# Reading a minibinder interface on a Flavobacteriaceae transporter

Target sequence: MKRDITDAKDNFENRLKVFQLREQNVITATNNYNGSNERYKLGQITSVKLRQAQLNLLNAKTSKNLAKYNAKLAESQLLQLIGQLLHT

Starting binder: DPSPEQKLIEKNYNQVVKMLKDIADKSPGSGPRVAELLEKAKETLDDADPIEALEKLQDIMDAIFDLLDDVKKSKQ

The predicted pose of the binder on its target:
């Protein structure tokens, strides 16, 4: 029981770290897309290059959402185990 | 041989279905909202623009996280 809670806590903390890294990647990809959009409006890059930046941003958001869900699952499992301990 | 856009659409759609199934299994009162979000996700598969489909799927994911938070509050 105590070992299971420690393992669940470690898993949650690891999942949360991955989610936080993916959030940072979304910020970077957002800044890159915004810069690309500005250059596109000025005629400095093609629509193909803008679309590549847009797809990269969507990939980053996908990775962030997967990591967020995995962190929420790990949190729920930890809370369930803590609740079981408090009832025994 | 699916395109990178198609692969990403499938990845997001499969995740939406998985999350909605998990919520419905654990929270019987969530059925109407789960059904609505699933229908919206299915509609994105008919979108002619894959970037637009992906953006809609991201919005649906945000709504699913809101639903998950609401379900969690009602259990407390």
């Amino acid at each position: 029981m105590k070992r299971d809670i420690t393992d669940a806590k470690d898993n949650f903390e690891n999942r949360l770290k991955v989610f936080q890294l993916r959030e940072q990647n979304v910020i970077t990809a957002t800044n890159n897309y915004n810069g690309s959009n500005e250059r596109y409006k000025l005629g400095q890059i093609t629509s193909v290059k803008l679309r590549q930046a847009q797809l990269n941003l969507l990939n980053a958001k996908t990775s962030k959402n997967l990591a967020k869900y995995n962190a929420k699952l790990a949190e729920s499992q930890l809370l369930q185990l803590i609740g079981q301990l408090l009832h025994t | 041989d699916p395109s990178p856009e198609q692969k990403l659409i499938e990845k997001n759609y499969n995740q939406v279905v998985k999350m909605l199934k998990d919520i419905a299994d654990k929270s019987p009162g969530s059925g109407p909202r789960v059904a609505e979000l699933l229908e919206k996700a299915k509609e994105t598969l008919d979108d002619a623009d894959p970037i637009e489909a992906l953006e809609k799927l991201q919005d649906i994911m945000d709504a699913i996280f809101d639903l998950l938070d609401d379900v969690k509050k009602s259990k407390q």

The target is a Flavobacteriaceae transporter, possibly just one domain of it. The site is a helical surface running from target R51 to Q80, where L55, L58, L66 and Y69 sit among polar and charged residues. The 76-residue minibinder meets it with helices 1 and 3.

All structures and binding effects here are computed and would need confirming at the bench. Each round modifies the parent sequence, meaning the best design so far.

## 1. Q58R

Binder Q58, on helix 3, lies against target K61 and hydrogen-bonds to target T62 and N65. Given Q58R, the binder is predicted to bind much worse. Arginine loses those bonds and puts a positive charge beside target K61, so repulsion is a plausible cause.

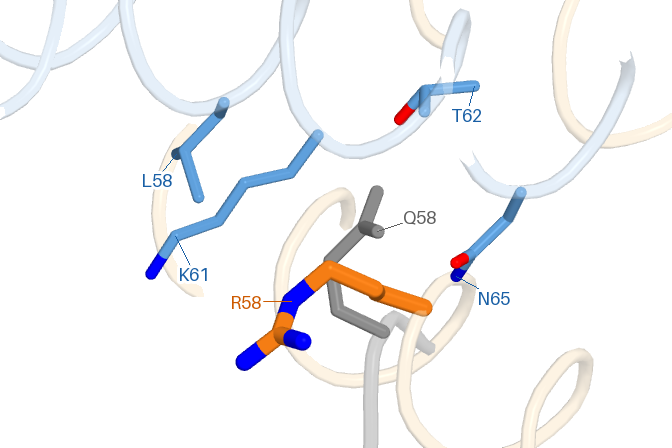
Q58R beside target L58, K61, T62 and N65, with the old side chain gray, the new one orange and target residues blue. Only one of the repeated predictions is pictured each time, with dashes for its possible hydrogen bonds; the description keeps to bonds found in a majority of the models.

## 2. L54M

Binder L54, on helix 3, rests on target L58. The L54M variant is predicted to be a weaker binder than the parent sequence. Methionine still reaches that leucine, but binder L8 loses target L58 and T62. The longer chain may disturb how neighbouring residues fit.

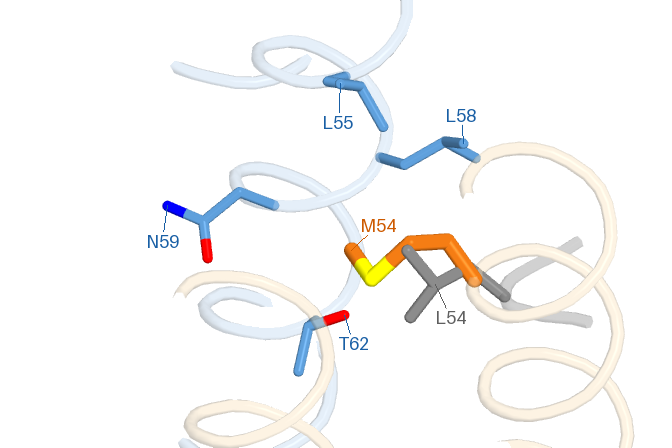
L54M near target L55, L58, N59 and T62.

## 3. E5D and F65V

Binder E5, on helix 1, touches target L55, while F65, on helix 3, covers target N65, K68, Y69 and K72. The expected effect on affinity is detrimental. Aspartate hardly reaches target L55, and valine gives up contact with target N65. Either shortening could be responsible.

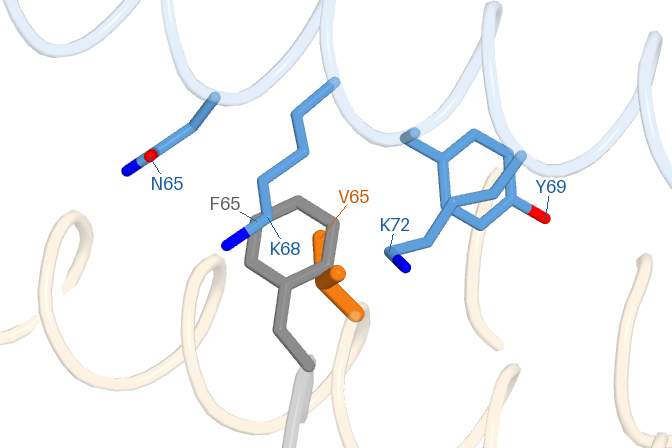
F65V with target N65, K68, Y69 and K72.

## 4. N12R

Binder N12, on helix 1, sits against target T62 and hydrogen-bonds to it. In the model, N12R seems to hurt binding badly. Arginine bonds to target N59 and S63 instead, while binder L8 and K11 lose their hold on target T62. The new bonds probably cannot repay the disturbed packing.

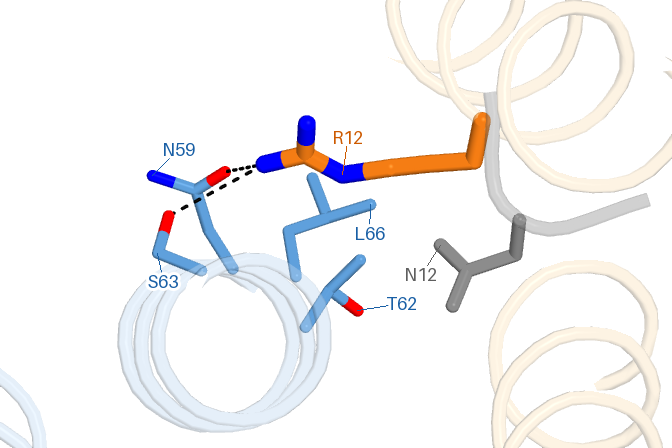
N12R among target N59, T62, S63 and L66.

## 5. L8G

Binder L8, on helix 1, nestles against target L58, N59 and T62. Honestly, the L8G mutant looks like a big step backward in predicted binding. Glycine only grazes target N59. It presumably leaves a hole in the interface and may also loosen the helix.

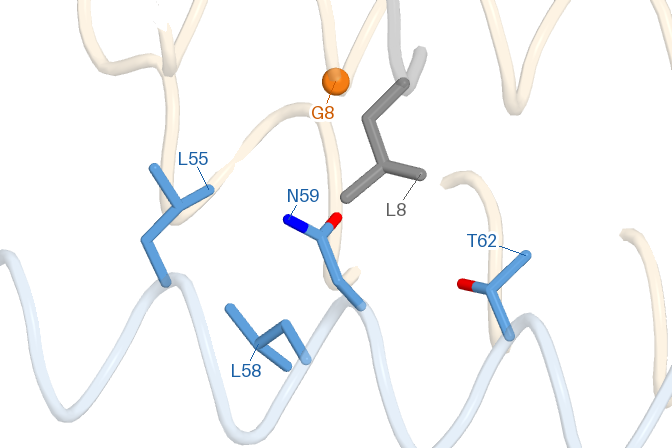
L8G facing target L55, L58, N59 and T62.

## 6. D22S

Binder D22, on helix 1, hydrogen-bonds to target Y69. With D22S, the binder is predicted to bind better, so this becomes the parent sequence. Serine makes little contact with the tyrosine here, and the contacts do not explain the gain. One possibility is that a neutral group costs less to strip of water than a carboxylate.

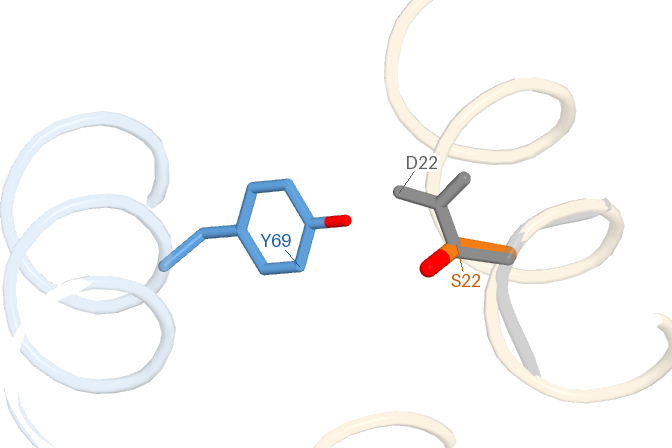
D22S next to target Y69.

## 7. M19Q

Binder M19, on helix 1, leans on target Y69. The M19Q variant comes out as the weaker binder in the prediction. Glutamine keeps the contact, but its polar amide is probably a poorer partner for the ring than methionine's greasy chain.

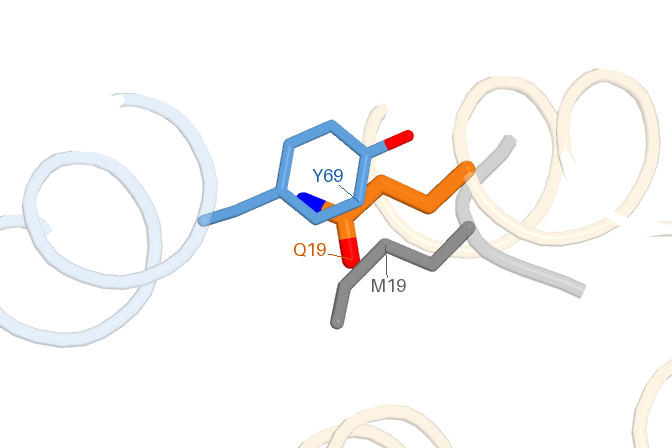
M19Q next to target Y69.

## 8. P50I and F65W

Binder P50, early in helix 3, only brushes target R51, and F65 covers the patch around target Y69. The computed effect on affinity is strongly detrimental. Isoleucine adds no real contact. Tryptophan hydrogen-bonds to target N65, but the salt bridges from binder D69 to target K72 and from binder K72 to target E75 vanish. Either the larger ring or the missing proline could be to blame.

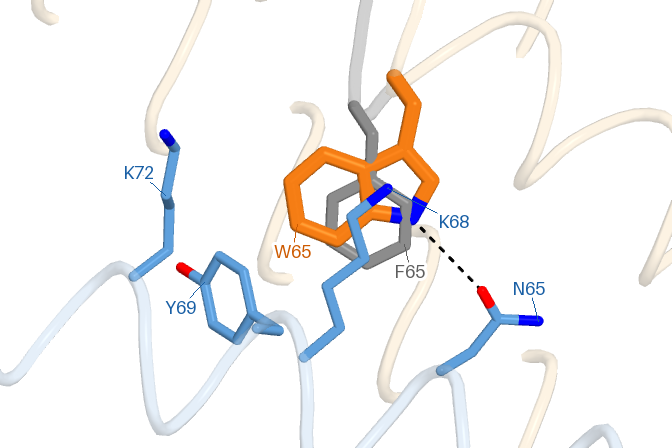
F65W with target N65, K68, Y69 and K72.

## 9. Q58L and F65L

Binder Q58 touches target K61 and hydrogen-bonds to target N65, which binder F65 also contacts. This pair seems binding-neutral in the model, and the parent sequence stays. Binder L58 keeps target K61 but loses the bond, while binder L65 retains all of phenylalanine's partners. Both leucines may be tolerated, or one may offset the other.

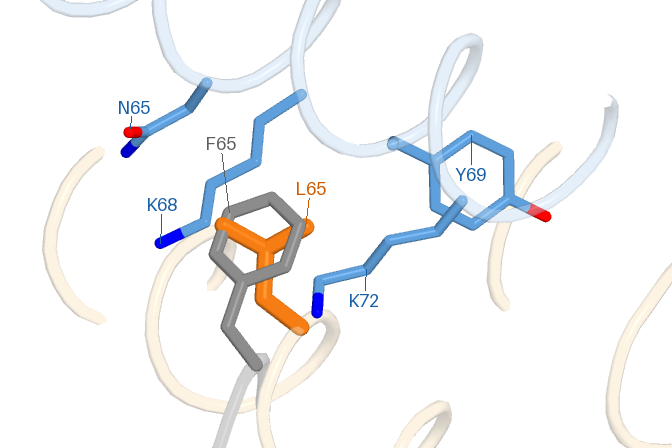
F65L with target N65, K68, Y69 and K72.

## 10. F65M

This time binder F65, lying across target N65, K68, Y69 and K72, changes alone. The F65M mutant looks like a step backward for predicted affinity. Methionine reaches the same residues, yet binder Q58 loses its bond to target N65, and binder L8 and K11 slip off target T62. A flexible, unbranched chain may brace this patch less well.

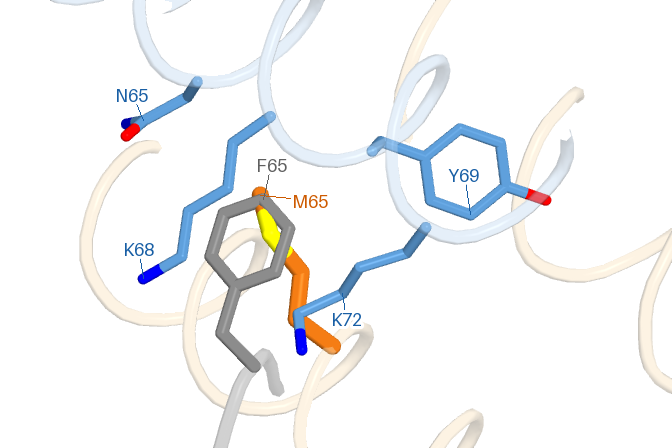
F65M with target N65, K68, Y69 and K72.

## 11. L8I and L68F

Binder L8 contacts target L58, N59 and T62, and L68, on helix 3, touches target K72. Given both changes, the binder is expected to bind worse. Phenylalanine extends to target Y69 and L73, but isoleucine keeps only target N59. Lost packing at position 8 would fit round 5, though neither change is isolated.

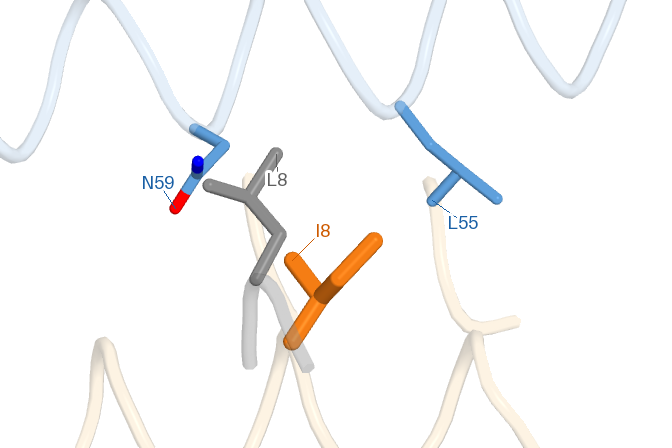
L8I near target L55 and N59, with the old binder superimposed on the new pose.

## 12. E5D and D62A

In the parent sequence, binder E5 touches target L55 and forms a salt bridge with target R51. Binder D62, on helix 3, skims target N65. This variant is the weaker binder by prediction. Aspartate loses the bridge and most of the leucine contact, and alanine has no stable partner. E5D again has company, so its role remains uncertain.

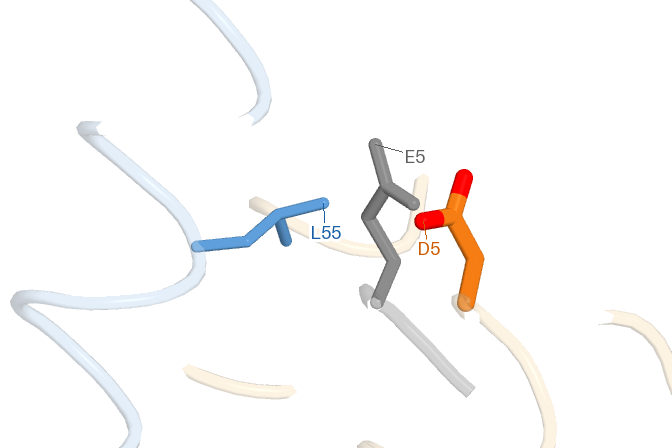
E5D near target L55, with the old binder superimposed on the new pose.

## 13. V34A and K72L

Binder V34, on helix 2, makes no lasting target contact, while binder K72, on helix 3, forms a salt bridge with target E75. The expected effect on affinity is beneficial, and both changes enter the parent sequence.

Leucine trades the bridge for contact with target S76, and binder S22 now hydrogen-bonds to target Y69. Nonpolar packing may be worth more here than an exposed ion pair. Alanine stays away from the target but could act through the fold, so neither change gets sole credit.

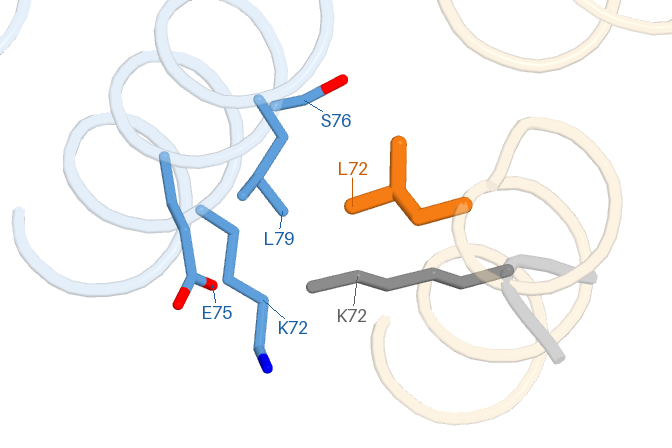
K72L near target K72, E75, S76 and L79.

## 14. L54Q

Binder L54 still rests on target L58. Computationally, L54Q seems to hurt binding a great deal. Glutamine keeps that contact, while binder Q58 loses target K61. Together with round 2, this suggests the spot needs leucine's shape as well as its hydrophobicity.

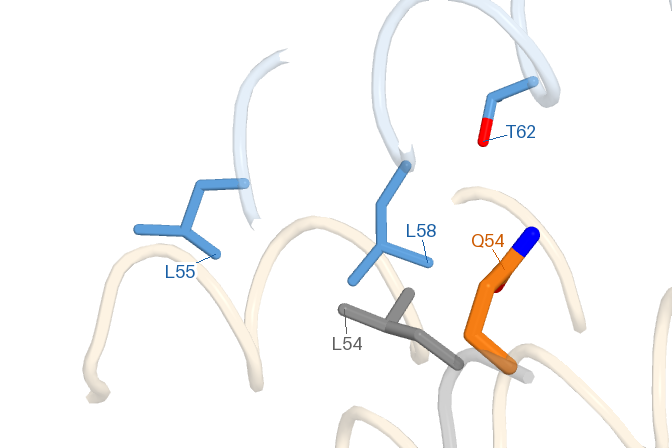
L54Q near target L55, L58 and T62.

## 15. M61G

Binder M61, midway along helix 3, lies against target N65. Honestly, M61G looks like a major setback for predicted binding. Glycine makes no stable contact, and binder Q15 reaching target L66 does not compensate. A cavity and a floppier helix are both plausible causes.

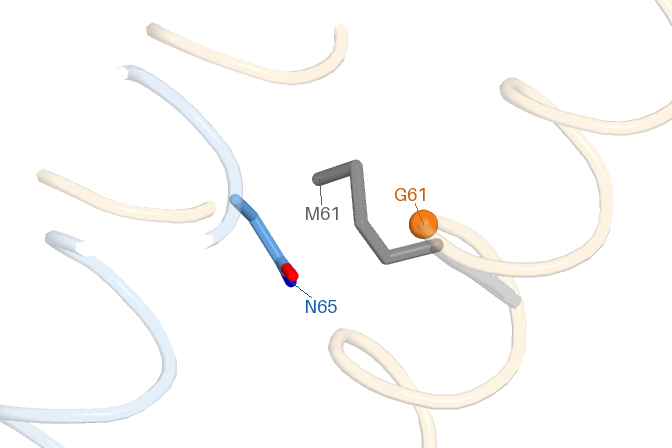
M61G opposite target N65.

## 16. K26Y and D69N

Binder K26, on helix 1, grazes target L73, and D69, on helix 3, forms a salt bridge with target K72. With this pair, the binder is predicted to bind worse. Tyrosine finds no steady partner, and asparagine scarcely meets the target lysine. Losing the charge pair is a reasonable explanation, though K26Y may contribute.

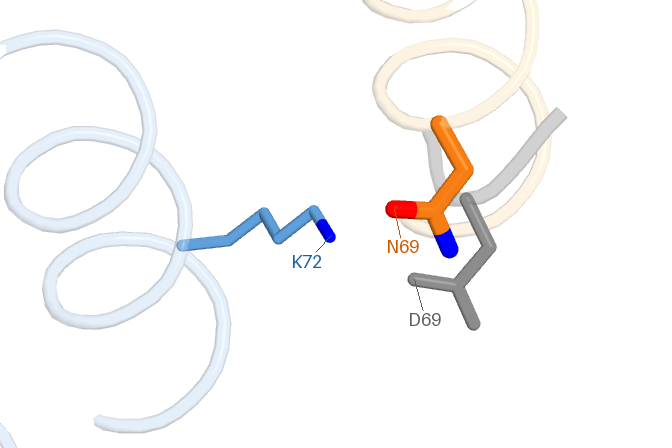
D69N near target K72.

## 17. E55K

Binder E55, on helix 3, hydrogen-bonds to target Q54. The E55K variant is predicted to be neither stronger nor weaker, so the parent sequence stays. Lysine makes only glancing contact with that glutamine, suggesting the bond contributes little.

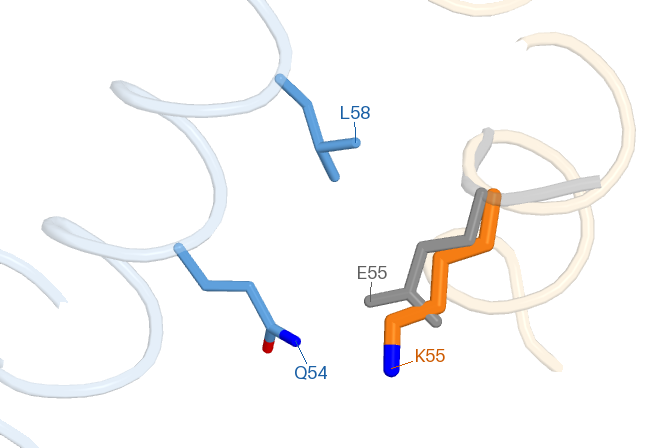
E55K near target Q54 and L58.

## 18. I51Y and D69Y

Binder I51, on helix 3, contacts target R51, Q54 and L58, while binder D69 pairs with target K72. The modelled effect on affinity is detrimental. Binder Y51 adds target L55, but binder Y69 merely rests against the target lysine, and binder S22 loses its hydrogen bond. The missing salt bridge echoes round 16, although bulk at position 51 could also matter.

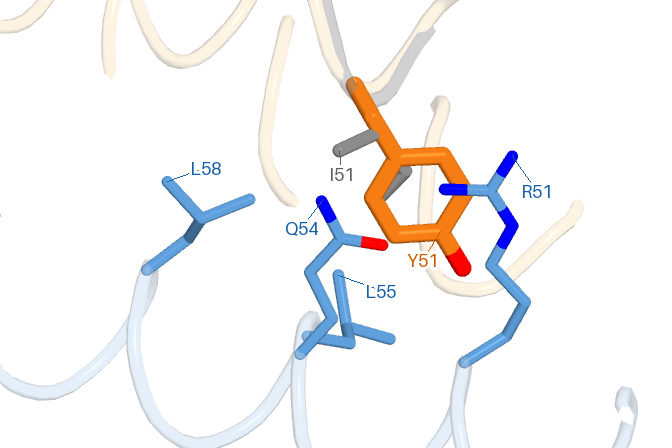
I51Y with target R51, Q54, L55 and L58.

## What this target wants

The best design carries D22S, V34A and K72L. It is predicted to bind better than the start, with a confidently modelled interface.

Final binder: DPSPEQKLIEKNYNQVVKMLKSIADKSPGSGPRAAELLEKAKETLDDADPIEALEKLQDIMDAIFDLLDDVLKSKQ

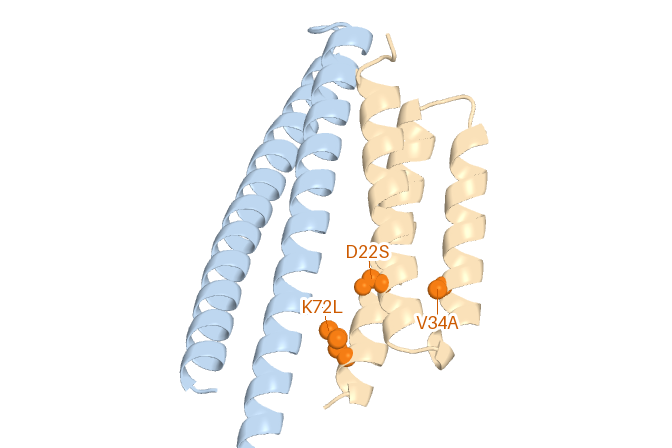
The final complex, with the target pale blue, the binder pale orange and side chains that differ from the start as orange spheres.

The predictions favor close nonpolar packing along the target's helical face. That means leucines at binder 8 and 54 against target L58, methionine at 61 against target N65, and methionine at 19 and phenylalanine at 65 against target Y69. Leucine at 65 looks tolerable alongside Q58L.

Around target T62 and N65, they favor keeping binder N12 and an uncharged residue at 58. Small, neutral serine is preferred to aspartate at 22. Leucine at binder 72 is favored together with A34. On the weaker evidence of paired changes, they favor keeping binder E5, I51 and D69, the last for its salt bridge to target K72. Position 55 appears more forgiving.

The models argue against glycine at binder 8 or 61, arginine at 12 or 58, glutamine at 19 or 54, and methionine at 54 or 65. Several of these keep their contacts or add hydrogen bonds and still lower predicted binding, so judge each side chain by its chemistry and by what happens to its neighbours.